Nanobody changes against a Cx9C motif-containing mitochondrial protein

The surface covered by this nanobody is mostly helical: nonpolar patches interrupted by glutamines, with basic residues at one edge. It belongs to Cx9C motif-containing protein 4, mitochondrial, from Exobasidiomycetes, and the sequence used may be one domain of it. Nothing here was measured in a laboratory; the structures are computed, and each effect was called from how well a structure prediction model rated the interface.

Target sequence: MPSDNLDGDSPCHPHACAIQSCMQKTWDQDKCQALIDDLHRCCARFYIKKPGAATESCPLESVVRKRLKGMNEDGLLKDMEKNAK
Starting nanobody: QVQLQESGGGLVQAGGSLRLSCAASGRIFSIDFMGWFRQAPGKEREFVATVRASKSSTVYADFVKGRFTLSRDNAKNMVYLQMNSLKPEDTAVYYCGAIGLIITDEGLEVKFYWGQGTQVTVSS

Predicted complex (target, then binder):
């Protein structure tokens, strides 16, 4: 599992790197979808910890919530909603 | 959008060399991977080599066996495939390919880009 790096210079960047490596080897998004999903989970944890912040590896917080709904991540969604203002 | 244009193909005798070039234009900053694939008539496209812009990480297909060298000039958005010790079985259309990983308001999206191809013909 890639590191979240939530307190570092580039939160979730290791997750982005894992997707890039998978795509370079496979050239097939379906084979890398689990890593793409893991990035969105990392981005959720980032926004839970640092509401209102941004990182280059993550979509906007509202986009991440939309993706989590499609991924059946009710727990992370609940935690993100607690921090929403 | 991103456009890829190959050049450098042609006819060469077995044992000879060719250098393929691929120029990428358009909104390229989001593209991390460029590479080469090839397709002989009636066959599926097969992987040749890829390179990652930020890490200079290069991967080659096994059949290359050190005969081809891939390099990338990020300032010019160019990739090059130096092909040495060419064999008749290397005859194919060579396609430049690229992958963009883009953060959008729909999440992370993956985009694939392909050039139109350049013919390489190796005579015996």
């Amino acid at each position: 599992m890639p590191s979240d790096n939530l307190d570092g210079d580039s939160p979730c960047h290791p997750h982005a790197c894992a997707i890039q490596s998978c795509m370079q080897k496979t050239w097939d998004q379906d084979k890398c979808q689990a890593l793409i999903d893991d990035l969105h989970r990392c981005c959720a944890r980032f926004y839970i910890k640092k509401p209102g912040a941004a990182t280059e590896s993550c979509p906007l917080e509202s986009v991440v919530r939309k993706r989590l709904k499609g991924m059946n991540e009710d727990g992370l969604l609940k935690d993100m909603e607690k921090n929403a203002k | 959008q991103v456009q890829l244009q190959e050049s450098g193909g042609g006819l060469v005798q077995a044992g000879g060399s060719l250098r393929l070039s691929c120029a990428a234009s358009g909104r390229i900053f989001s593209i991390d991977f460029m590479g080469w694939f090839r397709q002989a008539p009636g066959k599926e496209r097969e992987f040749v080599a890829t390179v990652r812009a930020s890490k200079s990480s290069t991967v080659y297909a096994d059949f290359v066996k050190g005969r081809f060298t891939l390099s990338r000039d990020n300032a010019k958005n160019m990739v090059y495939l130096q092909m040495n010790s060419l064999k008749p079985e290397d005859t194919a259309v060579y396609y430049c390919g690229a992958i963009g990983l883009i953060i959008t308001d729909e999440g992370l999206e993956v985009k694939f880009y392909w050039g139109q191809g350049t013919q390489v013909t190796v005579s015996s």

Residues are numbered sequentially along each chain, not by an antibody scheme. In the starting model, the long CDR3 supplied most of the contacts. Its Ile99, Val110 and Phe112 reached target Met23, with Trp27, Gln29 and Asp28 nearby. Leu101 and Leu108 covered Ile19, Gln20, Ile36 and Leu39, while Ile103 met Pro59 and Glu106 paired with Lys66. Phe33 in CDR1 and Thr50 in CDR2 sat on Gln24, and framework residues Phe37 and Trp114 touched Trp27. Each candidate below is compared with the template, meaning the best design up to that point.

1. Candidate 1 combined F33D in CDR1 with I103V in CDR3, and was strongly disfavored by the calculation. In the template, Phe33 lay on target Gln20 and Gln24, and Ile103 on Pro59. The model could not place the variant with confidence, so its new contacts cannot be read. Swapping an aromatic ring for a negative charge may have hurt, but the two changes were not separated. The template stayed as it was.

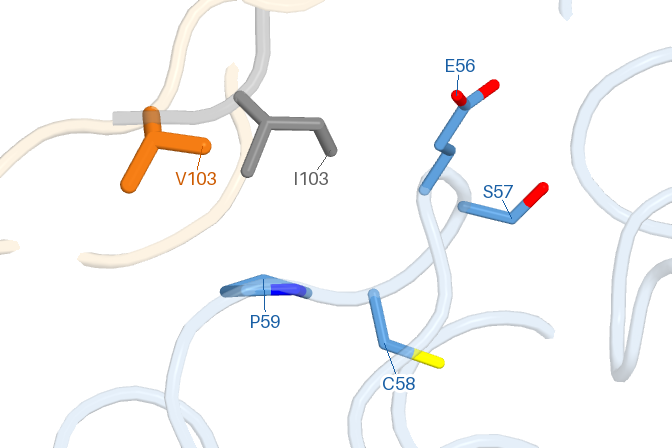
I103V, shown with target residues Glu56, Ser57, Cys58 and Pro59; the old side chain is gray, the new one orange and the target blue. Each close-up shows one of several predicted models, with close polar atoms joined by dashes; some don't hold up in repeat predictions, and the text doesn't count them.

2. L108P, a single change in CDR3, was strongly disfavored by the calculation. Leu108 had been packed among target Ile19, Ile36 and Leu39, an entirely nonpolar setting. With proline there, no dependable placement emerged. Proline is smaller than leucine and restricts the backbone, which probably cost the loop its fit. The starting design remained the template.

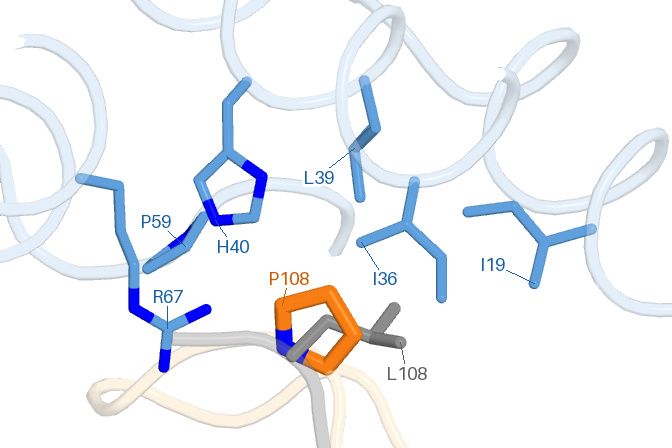
L108P, shown with target residues Ile19, Ile36, Leu39, His40, Pro59 and Arg67.

3. In CDR2, R52Q was strongly disfavored by the calculation. That is a large effect for a residue that made only slight contact with target Gln20 in the template. The variant's pose was too uncertain to compare, and the old contacts do not account for the result. Glutamine keeps the polarity of arginine but loses its positive charge and some of its length. The template was unchanged.

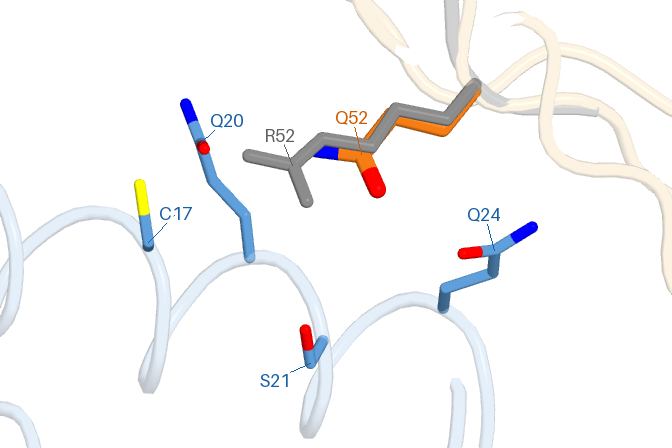
R52Q laid onto the earlier design's pose, shown with target residues Cys17, Gln20, Ser21 and Gln24.

4. Candidate 4 paired E106D with L108R, both in CDR3, and the calculation strongly disfavored it. Glu106 had formed a salt bridge with target Lys66 and a backbone hydrogen bond to Arg67, and Leu108 had filled the space by Ile19, Ile36 and Leu39. Neither replacement could be placed reliably. A charged arginine is likely a poor match for that nonpolar patch, though the pair does not show how much each change contributed. The template carried on unaltered.

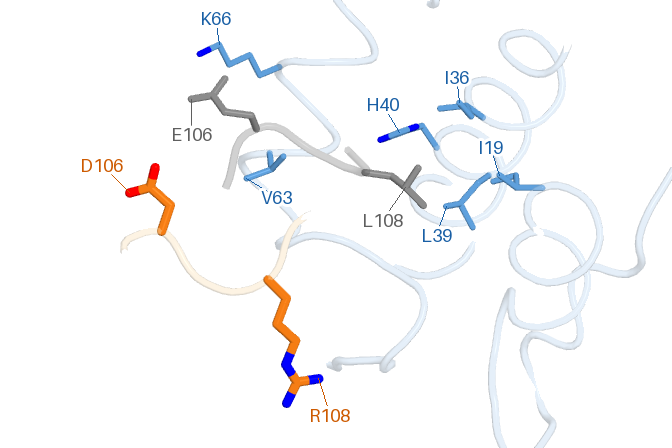
L108R and E106D laid onto the earlier design's pose, shown with target residues Ile19, Ile36, Leu39, His40, Val63 and Lys66.

5. V110G, also in CDR3, was strongly disfavored by the calculation. Valine at 110 had rested against target Met23 and Gln29. Glycine has no side chain to cover them, and the model gave no trustworthy pose for the variant. Loss of nonpolar contact is the likely reason. The template was kept.

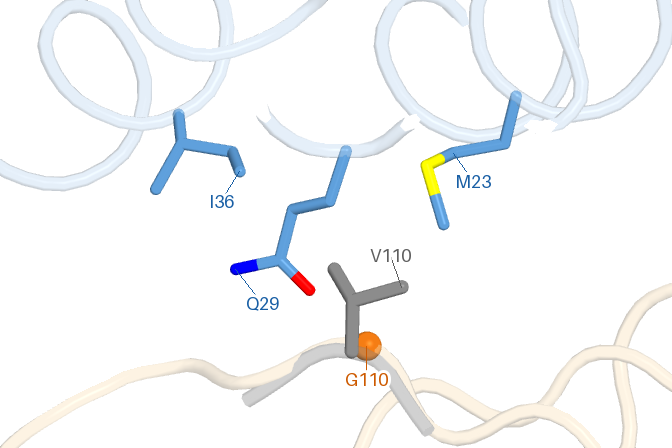
V110G, shown with target residues Met23, Gln29 and Ile36.

6. D32P in CDR1 and E106D in CDR3 were made together, and the pair was strongly disfavored by the calculation. Asp32 had only grazed target Gln20, whereas Glu106 held Lys66 by a salt bridge and Arg67 through its backbone. The predicted placement was again unreliable. Aspartate keeps the negative charge but is shorter than glutamate, and proline stiffens the backbone; either could matter, and this candidate cannot say which did. The template did not change.

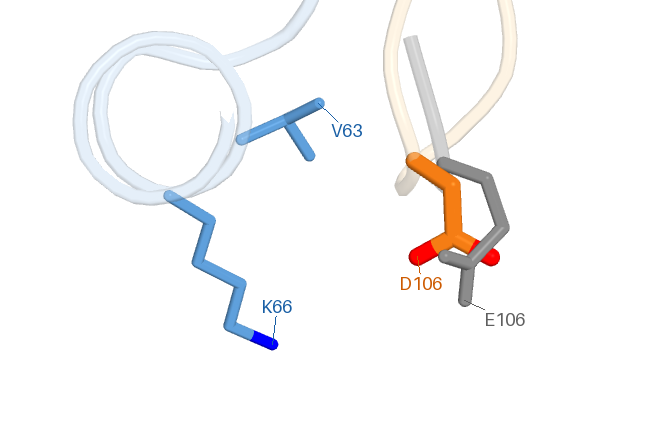
E106D, shown with target residues Val63 and Lys66.

7. Candidate 7 joined S54D in CDR2 to I103F in CDR3, and was strongly favored by the calculation. Position 54 had no steady contact with the target before or after. At 103, isoleucine had touched only Pro59, while phenylalanine spread over Ser57, Cys58 and Pro59. Elsewhere, Arg52 now packed against Gln24 and Ser57 of the binder hydrogen-bonded to it. The larger aromatic side chain probably helped, but a contribution from S54D cannot be excluded. This double variant became the template.

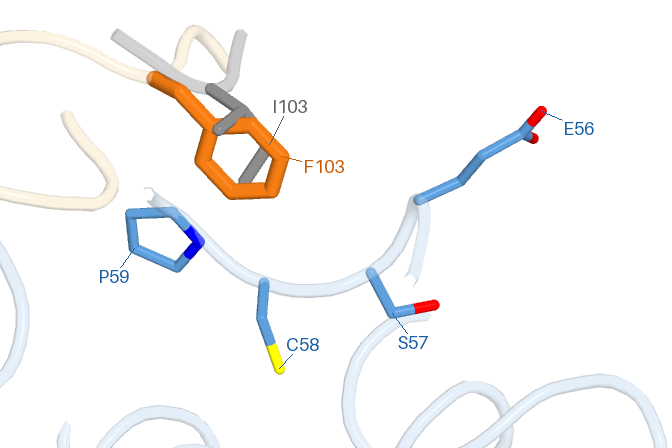
I103F, shown with target residues Glu56, Ser57, Cys58 and Pro59.

8. L101R, in CDR3, was strongly disfavored by the calculation. Both leucine and arginine at 101 packed against target Gln20, so the local contact survived. The losses lay around it: Arg52 left Gln24, Leu108 left Ile19 and Phe112 left Met23, although Phe112 gained Asp28 and Gln29. Placing a charge near this largely nonpolar region may have disturbed its neighbors. The template still carried S54D/I103F.

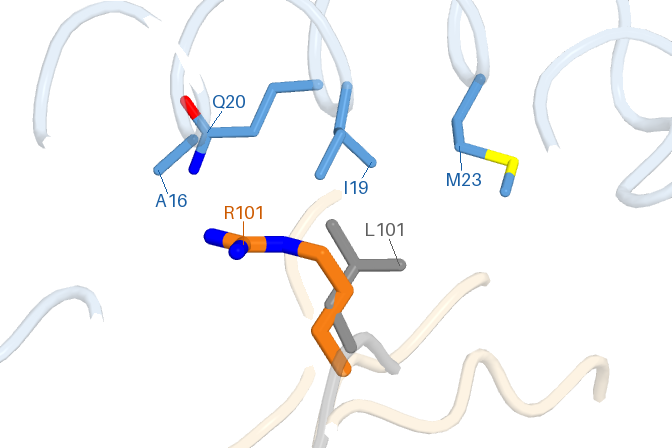
L101R, shown with target residues Ala16, Ile19, Gln20 and Met23.

9. T104G, next to Phe103 in CDR3, was favored by the calculation. Threonine and glycine alike came only marginally close to target Val63, and Glu106 lost its salt bridge with Lys66 while still packing on it. These contacts do not explain the gain. One possibility is that glycine's flexibility lets the loop settle better. T104G was added to the template.

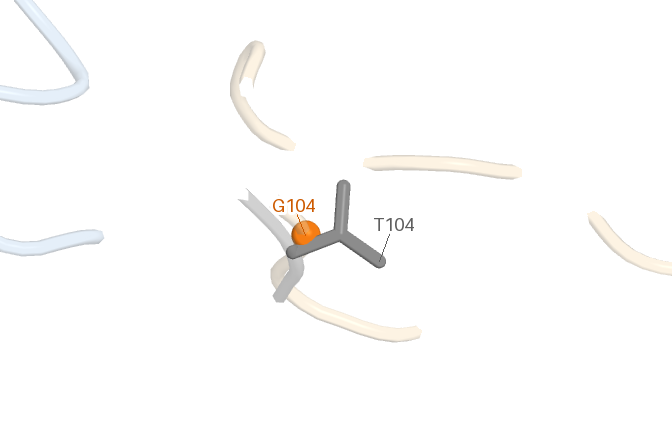
T104G, with no target residue close enough to be drawn.

10. E106V in CDR3 was disfavored by the calculation. Glu106 had packed on target Lys66 and made a backbone hydrogen bond to Arg67; valine kept neither, and only skimmed Pro59 and Val63. Phe103 moved from Ser57 and Cys58 toward Ala16 and Ile19, Leu101 gained Met23, and Arg52 lost Gln20. A nonpolar side chain probably suits this basic edge less well. The template retained Glu106.

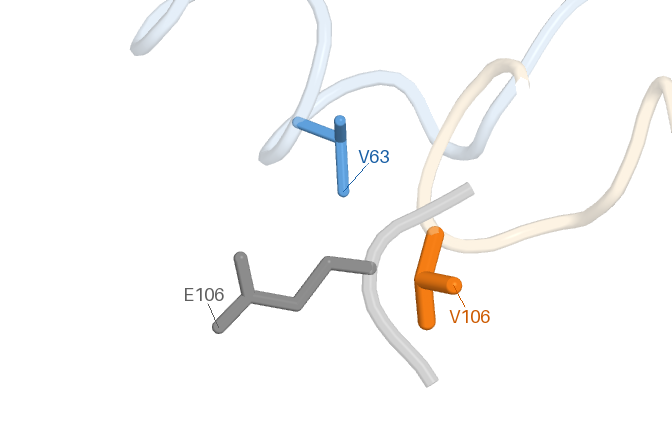
E106V, with the old binder laid onto the new pose and target residue Val63 shown.

11. G104Y was strongly disfavored by the calculation. Glycine had been close only to target Val63, and tyrosine made no more than a glancing contact with Cys58. Meanwhile Arg52 lost its packing on Gln20 and Gln24, and Phe103 exchanged Cys58 for Leu39. The bulk of tyrosine may have displaced the loop without earning a useful contact of its own. Gly104 stayed in the template.

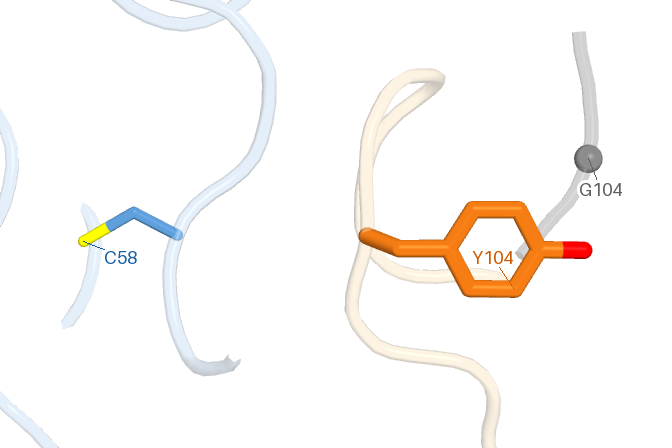
G104Y, with the old binder laid onto the new pose and target residue Cys58 shown.

12. Candidate 12 brought F33V in CDR1 together with V59L in CDR2, and was favored by the calculation. Phe33 had packed on target Gln20 and Gln24; Val33 packed on Gln24 and Trp27. At 59, valine had scarcely reached Gln24, while leucine covered Gln24 and Lys25. Thr50 now hydrogen-bonded to Gln24 through both backbone and side chain, and Arg52 shifted its packing from Gln24 to Ser21. Leucine's greater size plausibly helped, but the two changes were not tested apart. Both entered the template.

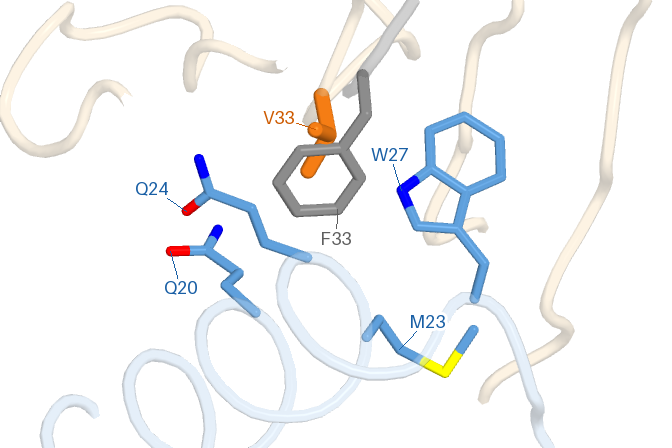
F33V, shown with target residues Gln20, Met23, Gln24 and Trp27.

13. L59Y, in CDR2, was neither favored nor disfavored by the calculation. Leucine had packed on target Gln24 and Lys25, and tyrosine kept only Gln24. Arg52 gained a hydrogen bond to the backbone of Cys17 and packing on Gln24, but gave up its hydrogen bond to Gln24 and its packing on Ser21. Binder Ser57 also lost a hydrogen bond to Gln24. Both side chains are large enough to cover Gln24, which may be why they came out level. Leu59 remained in the template.

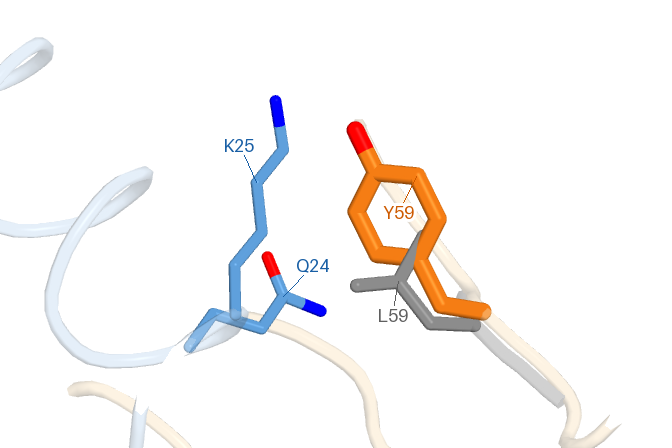
L59Y, shown with target residues Gln24 and Lys25.

14. T50P, in CDR2, was disfavored by the calculation. Thr50 had hydrogen-bonded to target Gln24 through backbone and side chain and packed on Trp27; proline was left with faint contact to both. Gains elsewhere, including Phe47 on Trp27 and a renewed salt bridge between Glu106 and Lys66, did not compensate. Proline lacks threonine's hydroxyl group, so the lost polar contacts are a likely cause. The template kept Thr50.

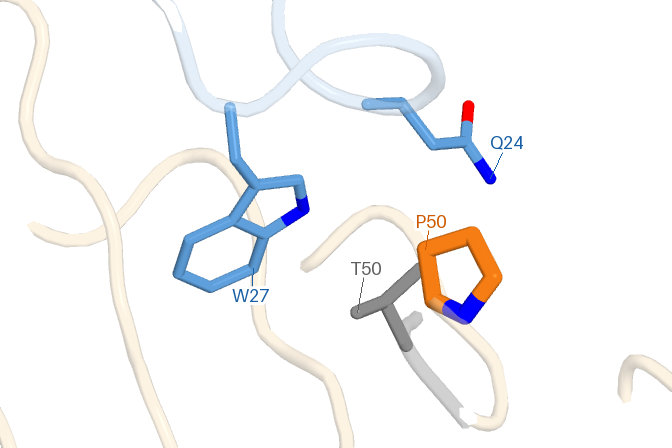
T50P, shown with target residues Gln24 and Trp27.

15. R52G in CDR2 and G104R in CDR3 were combined, and the calculation strongly disfavored them. Arg52 had packed on target Gln20 and Ser21 and hydrogen-bonded to Ser21 and Gln24, whereas Gly52 hardly met Gln20 or Gln24. Arg104 was no closer to Val63 than glycine had been. Glu106 also lost its backbone hydrogen bond to Arg67. Removing the arginine side chain probably contributed, but G104R may have too. Neither change was carried forward.

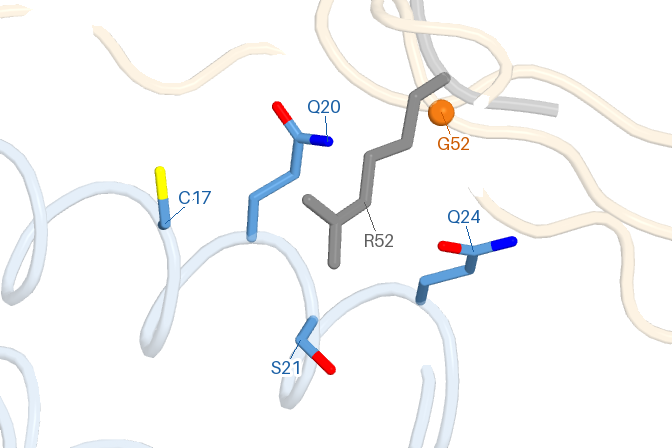
R52G, shown with target residues Cys17, Gln20, Ser21 and Gln24.

16. For E106S, in CDR3, the calculation showed no clear preference. Glutamate had packed on target Lys66 and bonded to Arg67 through its backbone; serine gave up the first and kept the second. Retaining that backbone hydrogen bond may explain why this small polar residue was tolerated. Glu106 stayed in the template.

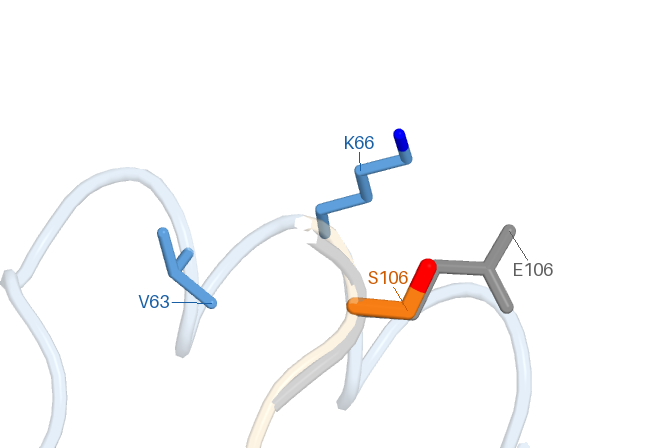
E106S, shown with target residues Val63 and Lys66.

17. S57D and L59Y, both in CDR2, were tested together and were about neutral by the calculation. Ser57 had hydrogen-bonded to target Gln24 through backbone and side chain, while Asp57 merely brushed it. Tyr59 covered Gln24 and Lys25 as leucine had. Thr50 lost a hydrogen bond to Gln24 and its packing on Trp27, though it and Arg52 both gained packing on Gln24. Those gains may have offset the losses. The template was left as it stood.

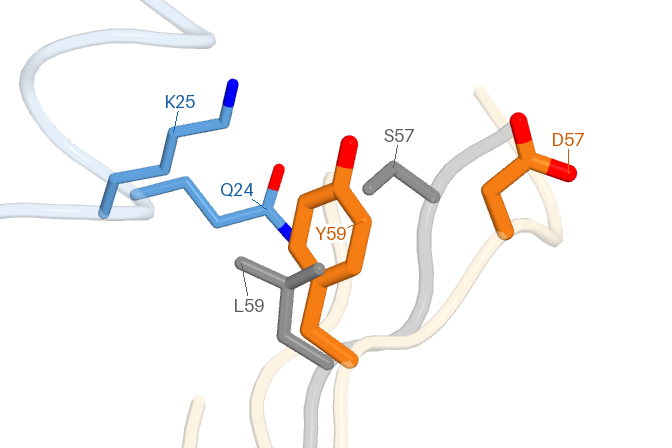
L59Y and S57D, shown with target residues Gln24 and Lys25.

The best design overall was therefore the template set by candidate 12, which differs from the start by F33V, S54D, V59L, I103F and T104G. It was strongly favored over the starting nanobody, with a confidently predicted interface. Whether it binds in reality is unknown.

Final nanobody: QVQLQESGGGLVQAGGSLRLSCAASGRIFSIDVMGWFRQAPGKEREFVATVRADKSSTLYADFVKGRFTLSRDNAKNMVYLQMNSLKPEDTAVYYCGAIGLIFGDEGLEVKFYWGQGTQVTVSS

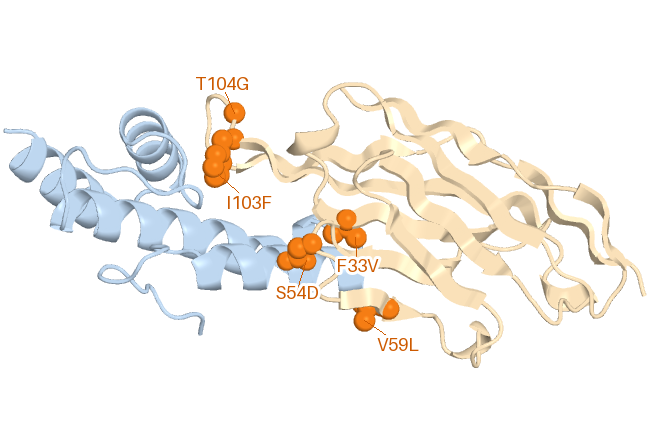
The whole final complex, with the target pale blue, the binder pale orange and the side chains that differ from the start shown as orange spheres.

What the predictions favor for this target is a nonpolar CDR3 core with polar support from CDR2. Leucines at binder positions 101 and 108 suit the area around target Ile19, Gln20 and Ile36, and valine at 110 suits Met23 and Gln29. Arginine at 101, proline at 108 and glycine at 110 were each strongly disfavored alone; arginine at 108 failed only in company with E106D. Phenylalanine at 103 appears to suit Ser57, Cys58 and Pro59, although it arrived with S54D. Next to it, glycine at 104 was preferred over threonine and tyrosine.

Target Gln24 calls for polar partners. Threonine at 50 was better than proline, and arginine at 52 better than glutamine; glycine at 52 also fared badly, but alongside G104R. At 59, leucine and tyrosine were equivalent, and leucine's advantage over valine was seen only together with F33V. Valine at 33 shares that uncertainty, as does the poor showing of aspartate there, which was tested with I103V. Near Lys66 and Arg67, glutamate or serine at 106 was preferred to valine, while aspartate was never tested alone. The predictions therefore advise against charge or lost bulk in the nonpolar core, proline at 50 or 108, and a bulky side chain at 104.